Designing a nanobody against a bacterial (2Fe-2S)-binding protein

The site on this bacterial (2Fe-2S)-binding protein posed a problem of mixed chemistry. Loops, strands and a short stretch of helix presented hydrophobic side chains among charges of both signs and exposed backbone, so a binder had to cover greasy patches while satisfying the polar groups beside them. All structures and outcomes here were computed, and statements about binding describe how good a modelled interface looked, without support from experiment.

Target: MPKLTVEGVGEFEVPAGKRLVLALVDEAGVDQLHACGGKAACTTCKVEFVSGEPDQMTEAEKRVLAAKGLSGVRLSCQIACDADLAVRCVSRFAGSGRKNAGTRPGDAIDPPPAWTTKG

Starting nanobody: EVQLVESGGGVVQPGGSLRLSCAASGFTFSNTNFYWYRQAAGIERELIASINRLGFTEYVDSVKGRFTISRDNSENTMYLQMNSLRAEDTGLYYCAAIPYRRTGSYWDYTYLYWGQGTLVTVSS

Here is the predicted structure of the unmutated complex.
Amino acid sequence: MPKLTVEGVGEFEVPAGKRLVLALVDEAGVDQLHACGGKAACTTCKVEFVSGEPDQMTEAEKRVLAAKGLSGVRLSCQIACDADLAVRCVSRFAGSGRKNAGTRPGDAIDPPPAWTTKG
Amino acid sequence: EVQLVESGGGVVQPGGSLRLSCAASGFTFSNTNFYWYRQAAGIERELIASINRLGFTEYVDSVKGRFTISRDNSENTMYLQMNSLRAEDTGLYYCAAIPYRRTGSYWDYTYLYWGQGTLVTVSS
Repeated sequence: MPKLTVEGVGEFEVPAGKRLVLALVDEAGVDQLHACGGKAACTTCKVEFVSGEPDQMTEAEKRVLAAKGLSGVRLSCQIACDADLAVRCVSRFAGSGRKNAGTRPGDAIDPPPAWTTKG
Repeated sequence: EVQLVESGGGVVQPGGSLRLSCAASGFTFSNTNFYWYRQAAGIERELIASINRLGFTEYVDSVKGRFTISRDNSENTMYLQMNSLRAEDTGLYYCAAIPYRRTGSYWDYTYLYWGQGTLVTVSS
């Protein structure tokens, strides 16, 4: 089982292939924001990688990060836990001033993934 | 009805200790992330400690090593043990909670709820 490390929180065994955004909520117990419901329509599911960042990303993730001019972060809703990962959770519901964190993302990466490389 | 009731505040000398309690009802305690915030006069509330539903804790640097957050799921109560108190620790201390709803293996959460606050005064 892949190991998910959340800096300042702990280490967790997670099901292989589980969406990172869901592993942060379910296994790590983090109040991770996902305002758009994990559809790559926002950036509130962003995390910073410490180690294990995948070389591939979905086209949806690449598009949103480029459109927002963001670097140094990845969208946890667009990443599957296929290997050991270490991240910092930089976008939390507590302290955000929001009324809620957004609808829980579905089990599968949405929109259906079209894989590309970082670039 | 969600209720969070803080208690244990009071007046204490610098270097002293206090233990705050937060009694919770209206939701499943064991499925809930809990937080302590404090608010000094004229300043916005600040998050100072958290404990998630799995028991993992986080602290801001200004309280790390002096304050300990804990929970007792059998008593539906969350605690903040405050040691080595300083004048700058004076303020209203709020319990806050994010109850998670569980359906099978599925976790969902909706709102952050607040208690009324309990006053801590550190003065000689």

Numbering is sequential along each chain and follows no antibody scheme. Initially, the nanobody's CDR2 lay against target V9, F12 and A28, while CDR3 reached from the helix to the loop spanning target F93 to R104. Each change was made on the incumbent, the best design so far.

1. Y106G increased predicted affinity and was carried forward. The CDR3 tyrosine had rested against target R104, whereas glycine only grazed it and target D26, but binder W107 gained a hydrogen bond from its backbone to D26. A smaller, more flexible residue may have let the loop settle better.

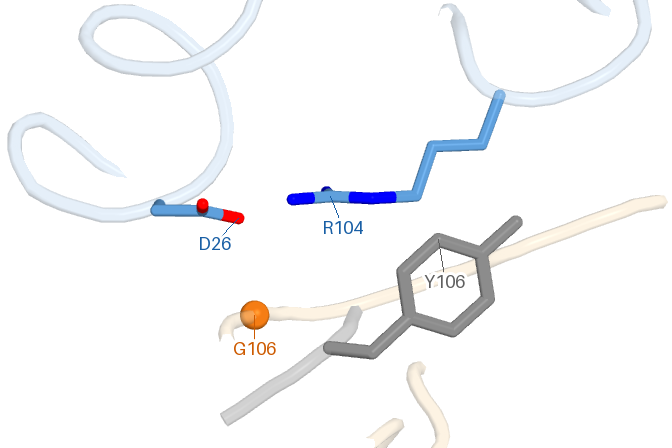
Y106G is shown by target D26 and R104, with the old side chain gray, the new residue orange and the target blue. Dashes in these pictures mark polar contacts in a single prediction; the text follows the consensus of the predictions, so the two can differ.

2. S105T left predicted affinity essentially unchanged, and the incumbent stayed. The CDR3 serine had only brushed target D26, R104 and D107, and threonine made no consistent contact, so there was probably little to lose.

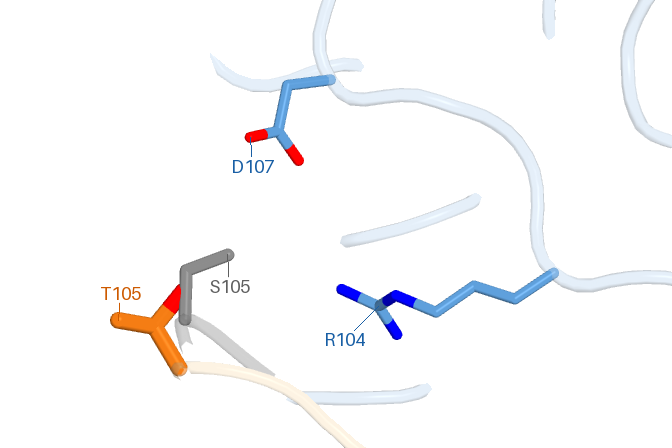
S105T is shown near target R104 and D107.

3. With W107R, the nanobody was expected to be a much weaker binder. This CDR3 tryptophan had leaned on target D26 while its backbone hydrogen-bonded to target D26 and R104, but the variant could not be placed reliably. Arginine could make the same backbone bonds, which suggested that the ring mattered or that a charge was unwelcome.

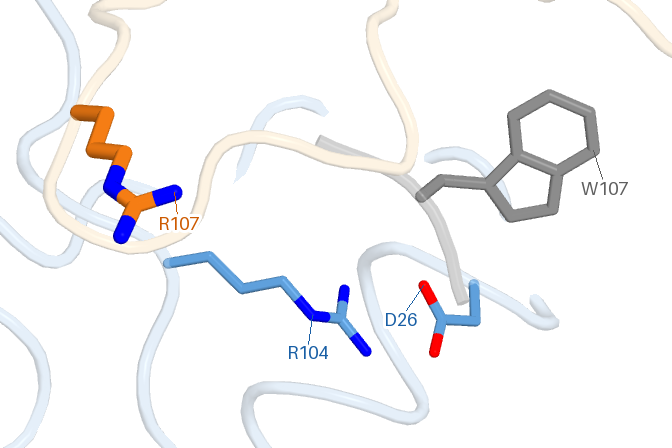
W107R is overlaid on the earlier pose beside target D26 and R104.

4. F56L decreased predicted affinity. The CDR2 phenylalanine had covered V9 and F12 on the target's strands, and with leucine the binding mode became uncertain. Hydrophobicity alone seemed insufficient, perhaps because this patch suited a broad, flat ring.

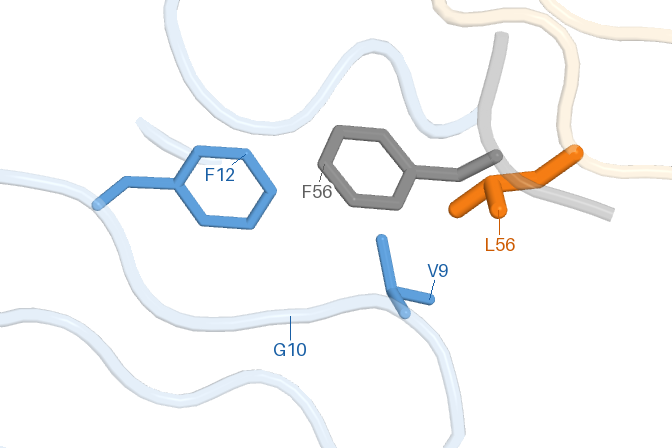
F56L is shown with target V9, G10 and F12.

5. L54W brought a large increase in predicted affinity and joined Y106G in the incumbent. In CDR2, leucine had touched only target A28, while tryptophan also reached target F12 and hydrogen-bonded to the A28 backbone. The indole's wide face and NH donor plausibly suited this mixed surface. Elsewhere, binder L47, I98 and Y100 gained contacts with target G95, A94 and D26, respectively, while binder N52 and R53 lost bonds to the helix backbone.

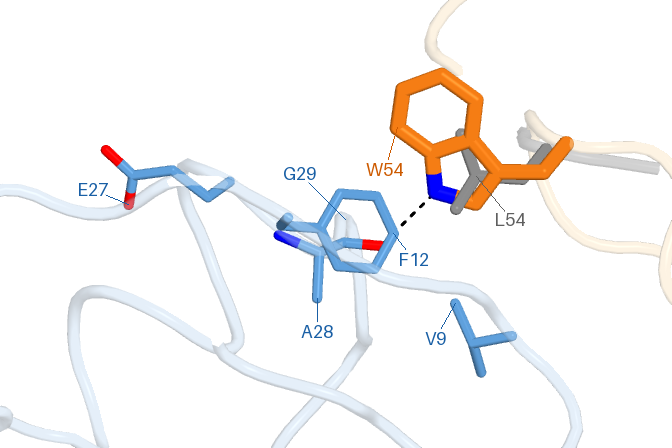
L54W is shown with target V9, F12, A28 and G29, the old binder overlaid on the new pose.

6. Predicted affinity decreased sharply with I98Y. The CDR3 isoleucine had fitted against target D31, F93 and A94. Tyrosine exchanged A94 for target N100 and bonded to the backbone of target A101, but binder S105 lost its hold on target R104, and binder D108 its bond to target H34. The larger ring may have displaced the rest of the loop.

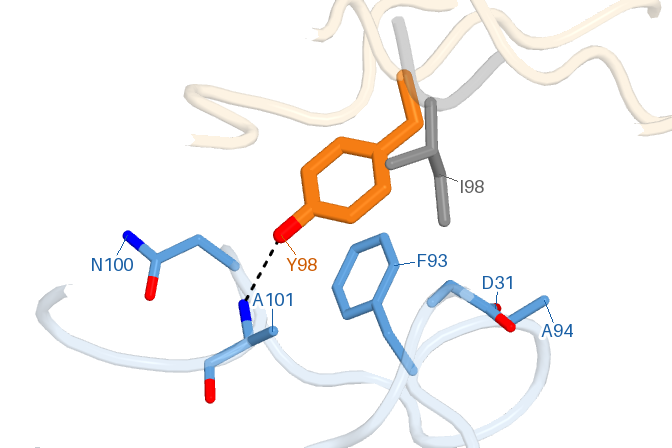
I98Y is shown among target D31, F93, A94, N100 and A101.

7. W107D was expected to give a far weaker binder. The backbone bond from this CDR3 position to target R104 disappeared, and aspartate found no lasting partner. Binder W54 also lost its bond to target A28, although binder R53 gained bonds to the helix. Since both charges had now fared badly here, loss of the tryptophan was the simpler inference.

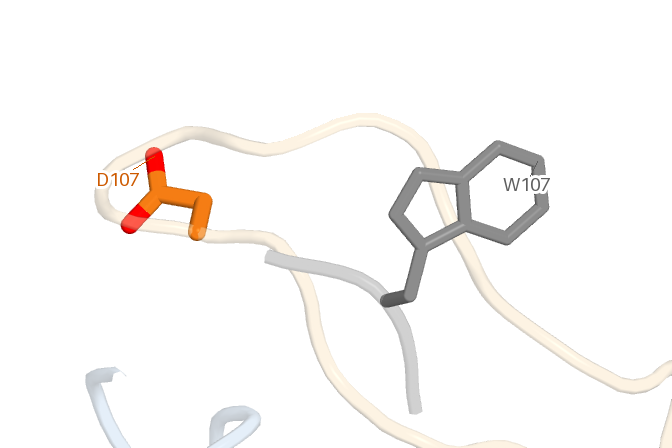
W107D is shown with the old binder overlaid on the new pose and no target residue near enough to draw.

8. T110W greatly decreased predicted affinity. The CDR3 threonine had shared a main-chain hydrogen bond with target A101, whereas tryptophan merely lay against that residue. Binder S105 lost its bond to target R104, and binder R102 came near that like charge. The added bulk probably disturbed the pairing of the two loops.

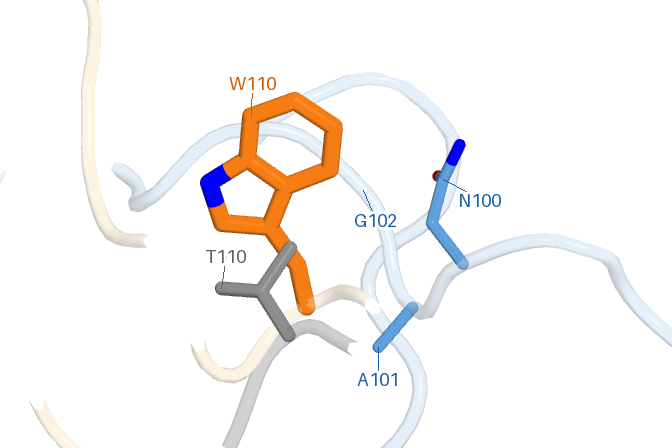
T110W is shown beside target N100, A101 and G102.

9. L112E was expected to make a stronger binder, and it entered the incumbent alongside Y106G+L54W. The CDR3 leucine had contacted target F93, while glutamate lay against target A94 and hydrogen-bonded to the backbone of target G95. Exposed backbone offers donors that a carboxylate can use and leucine cannot, which may explain the gain. Binder N52 and R53 recovered their bonds to the helix, although binder Y35 lost a bond to target D31 and binder L47 left target A94 and G95.

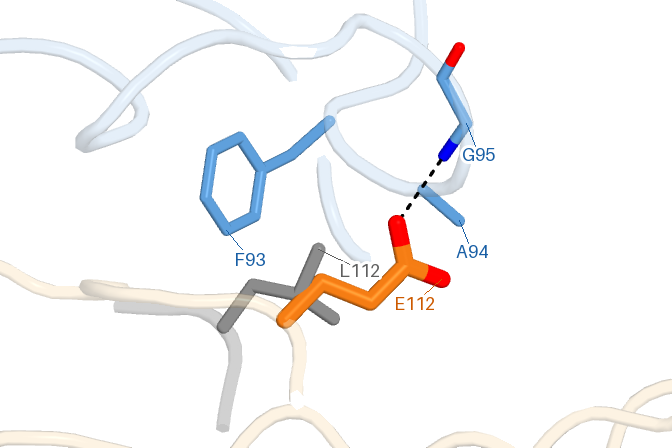
L112E is shown with target F93, A94 and G95.

10. With D108Y, predicted affinity decreased. The CDR3 aspartate had touched target V25, hydrogen-bonded to target H34 and formed a salt bridge with target R104. Tyrosine only skimmed target G102 and R104. Those interactions apparently outweighed the cost of keeping an acid near target D26.

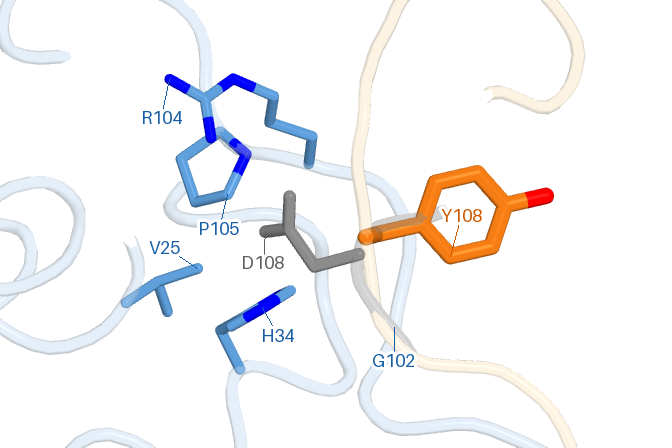
D108Y is shown among target V25, H34, G102 and R104.

11. T110I gave a design expected to bind more weakly. Both side chains at this CDR3 position sat against target N100, so the contacts did not explain the difference.

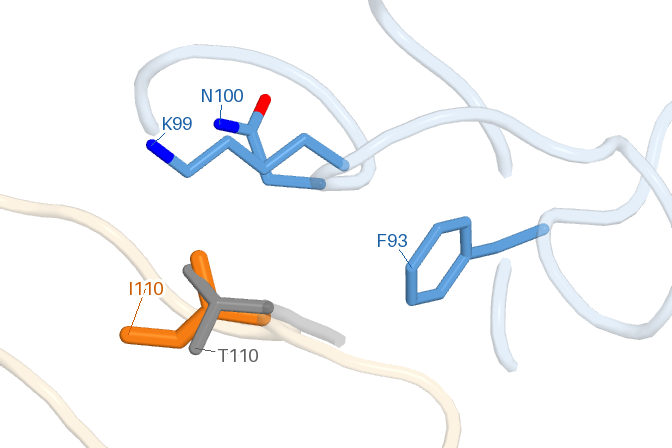
T110I is shown near target F93, K99 and N100.

12. Y109W caused a large decrease in predicted affinity. Tryptophan kept the CDR3 tyrosine's packing against target V25, V30, D31, F93 and A101, but lost its hydrogen bonds to the V30 and A101 backbones. Binder D108 also lost its bond to target H34. This niche seemed to need tyrosine's particular shape and hydroxyl as well as an aromatic surface.

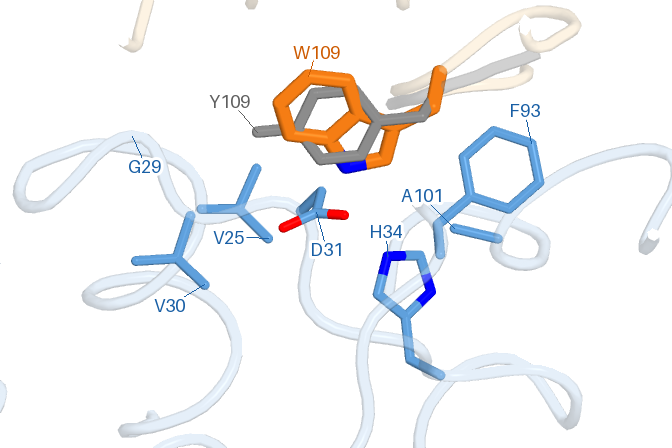
Y109W is shown among target V25, V30, D31, F93 and A101.

13. The E58G variant was expected to be a much weaker binder. The CDR2 glutamate had lain along target V9 and paired with target R92, and without it no dependable pose emerged. Glycine could supply neither the packing nor the charge, so either loss may have mattered.

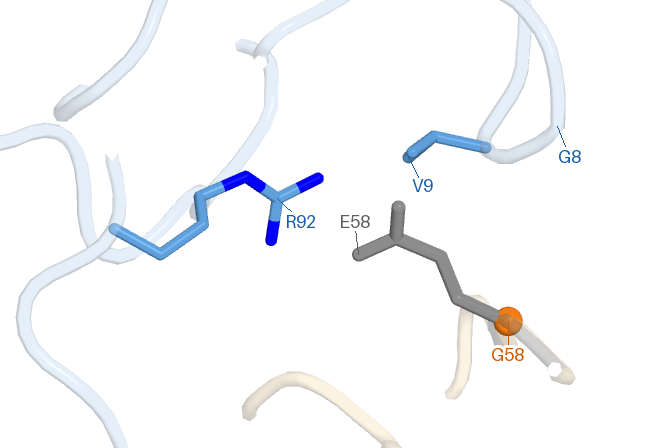
E58G is overlaid on the earlier pose beside target G8, V9 and R92.

14. R53D decreased predicted affinity steeply. The CDR2 arginine had hydrogen-bonded to the backbone of target V25, whereas the variant had no convincing placement. Aspartate is short, lacks a side-chain donor and may have been repelled by target D26.

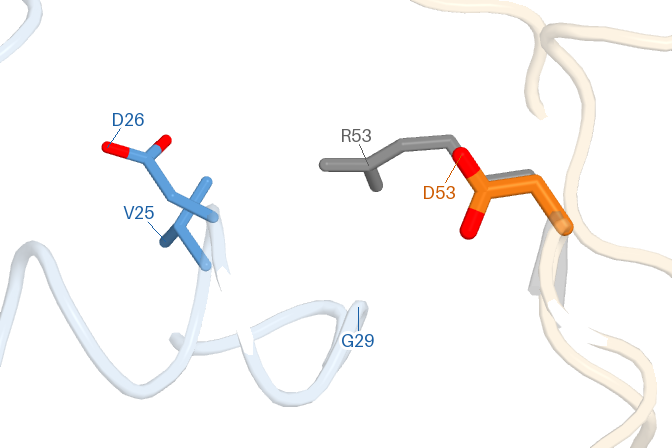
R53D is overlaid on the earlier pose beside target V25, D26 and G29.

15. For E112V, the prediction was a far weaker binder. The CDR3 glutamate had engaged target A94 and the G95 backbone, and with valine the complex could not be modelled with confidence. Like the original leucine, valine could not accept a hydrogen bond through its side chain, and its short, branched shape may have cost more.

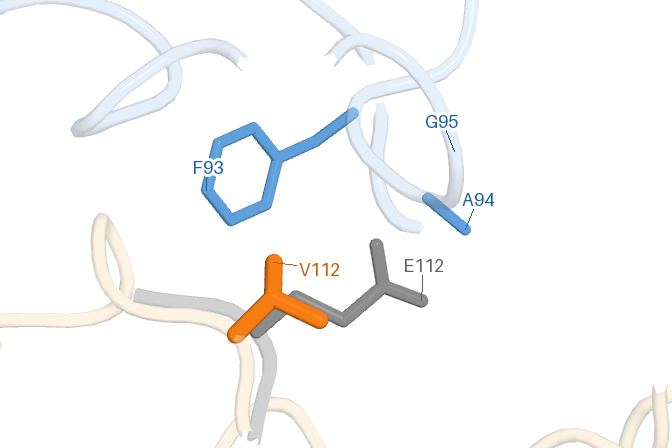
E112V is overlaid on the earlier pose beside target F93, A94 and G95.

16. Predicted affinity dropped greatly with G106D. The CDR3 glycine had made a main-chain hydrogen bond with target R104, and the variant's position on the target was unresolved. Although aspartate might have paired with that arginine, both it and tyrosine trailed glycine, suggesting a need for room or backbone freedom.

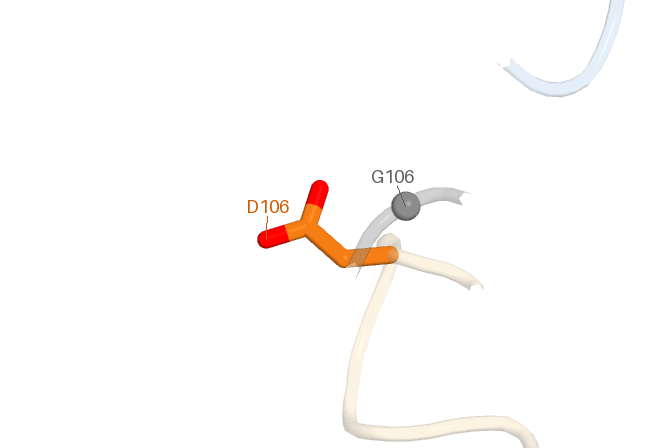
G106D is overlaid on the earlier pose, with no target residue near enough to draw.

The best design overall was L54W+Y106G+L112E. It had a confidently modelled interface and was expected to be a much stronger binder than the starting nanobody.

Final nanobody: EVQLVESGGGVVQPGGSLRLSCAASGFTFSNTNFYWYRQAAGIERELIASINRWGFTEYVDSVKGRFTISRDNSENTMYLQMNSLRAEDTGLYYCAAIPYRRTGSGWDYTYEYWGQGTLVTVSS

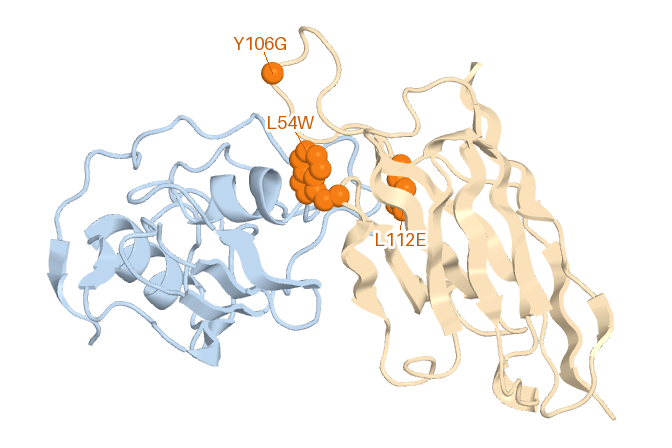
The final complex is shown with the target pale blue, the binder pale orange and the side chains changed by L54W+Y106G+L112E as orange spheres.

Overall, the predictions favored a binder that combined hydrophobic packing with hydrogen bonds to the target's backbone. In CDR2, they favored aromatic F56 over target V9 and F12, acidic E58 opposite target R92, and the long donor R53 reaching target V25. Tryptophan was preferred at binder position 54, although its contact in the final model had shifted to a bond with the backbone of target D26.

In CDR3, they favored compact I98 against target F93 and A94, glycine at 106 followed by tryptophan at 107, and acidic D108 by target H34 and R104. They also preferred tyrosine at 109 and glutamate at 112, bonded to the backbones of target V30 and G95, respectively, and threonine at 110. They argued against extra bulk at binder positions 98, 109 and 110, charge at 106 or 107, an acid at 53, and trading these polar interactions for more hydrophobic surface.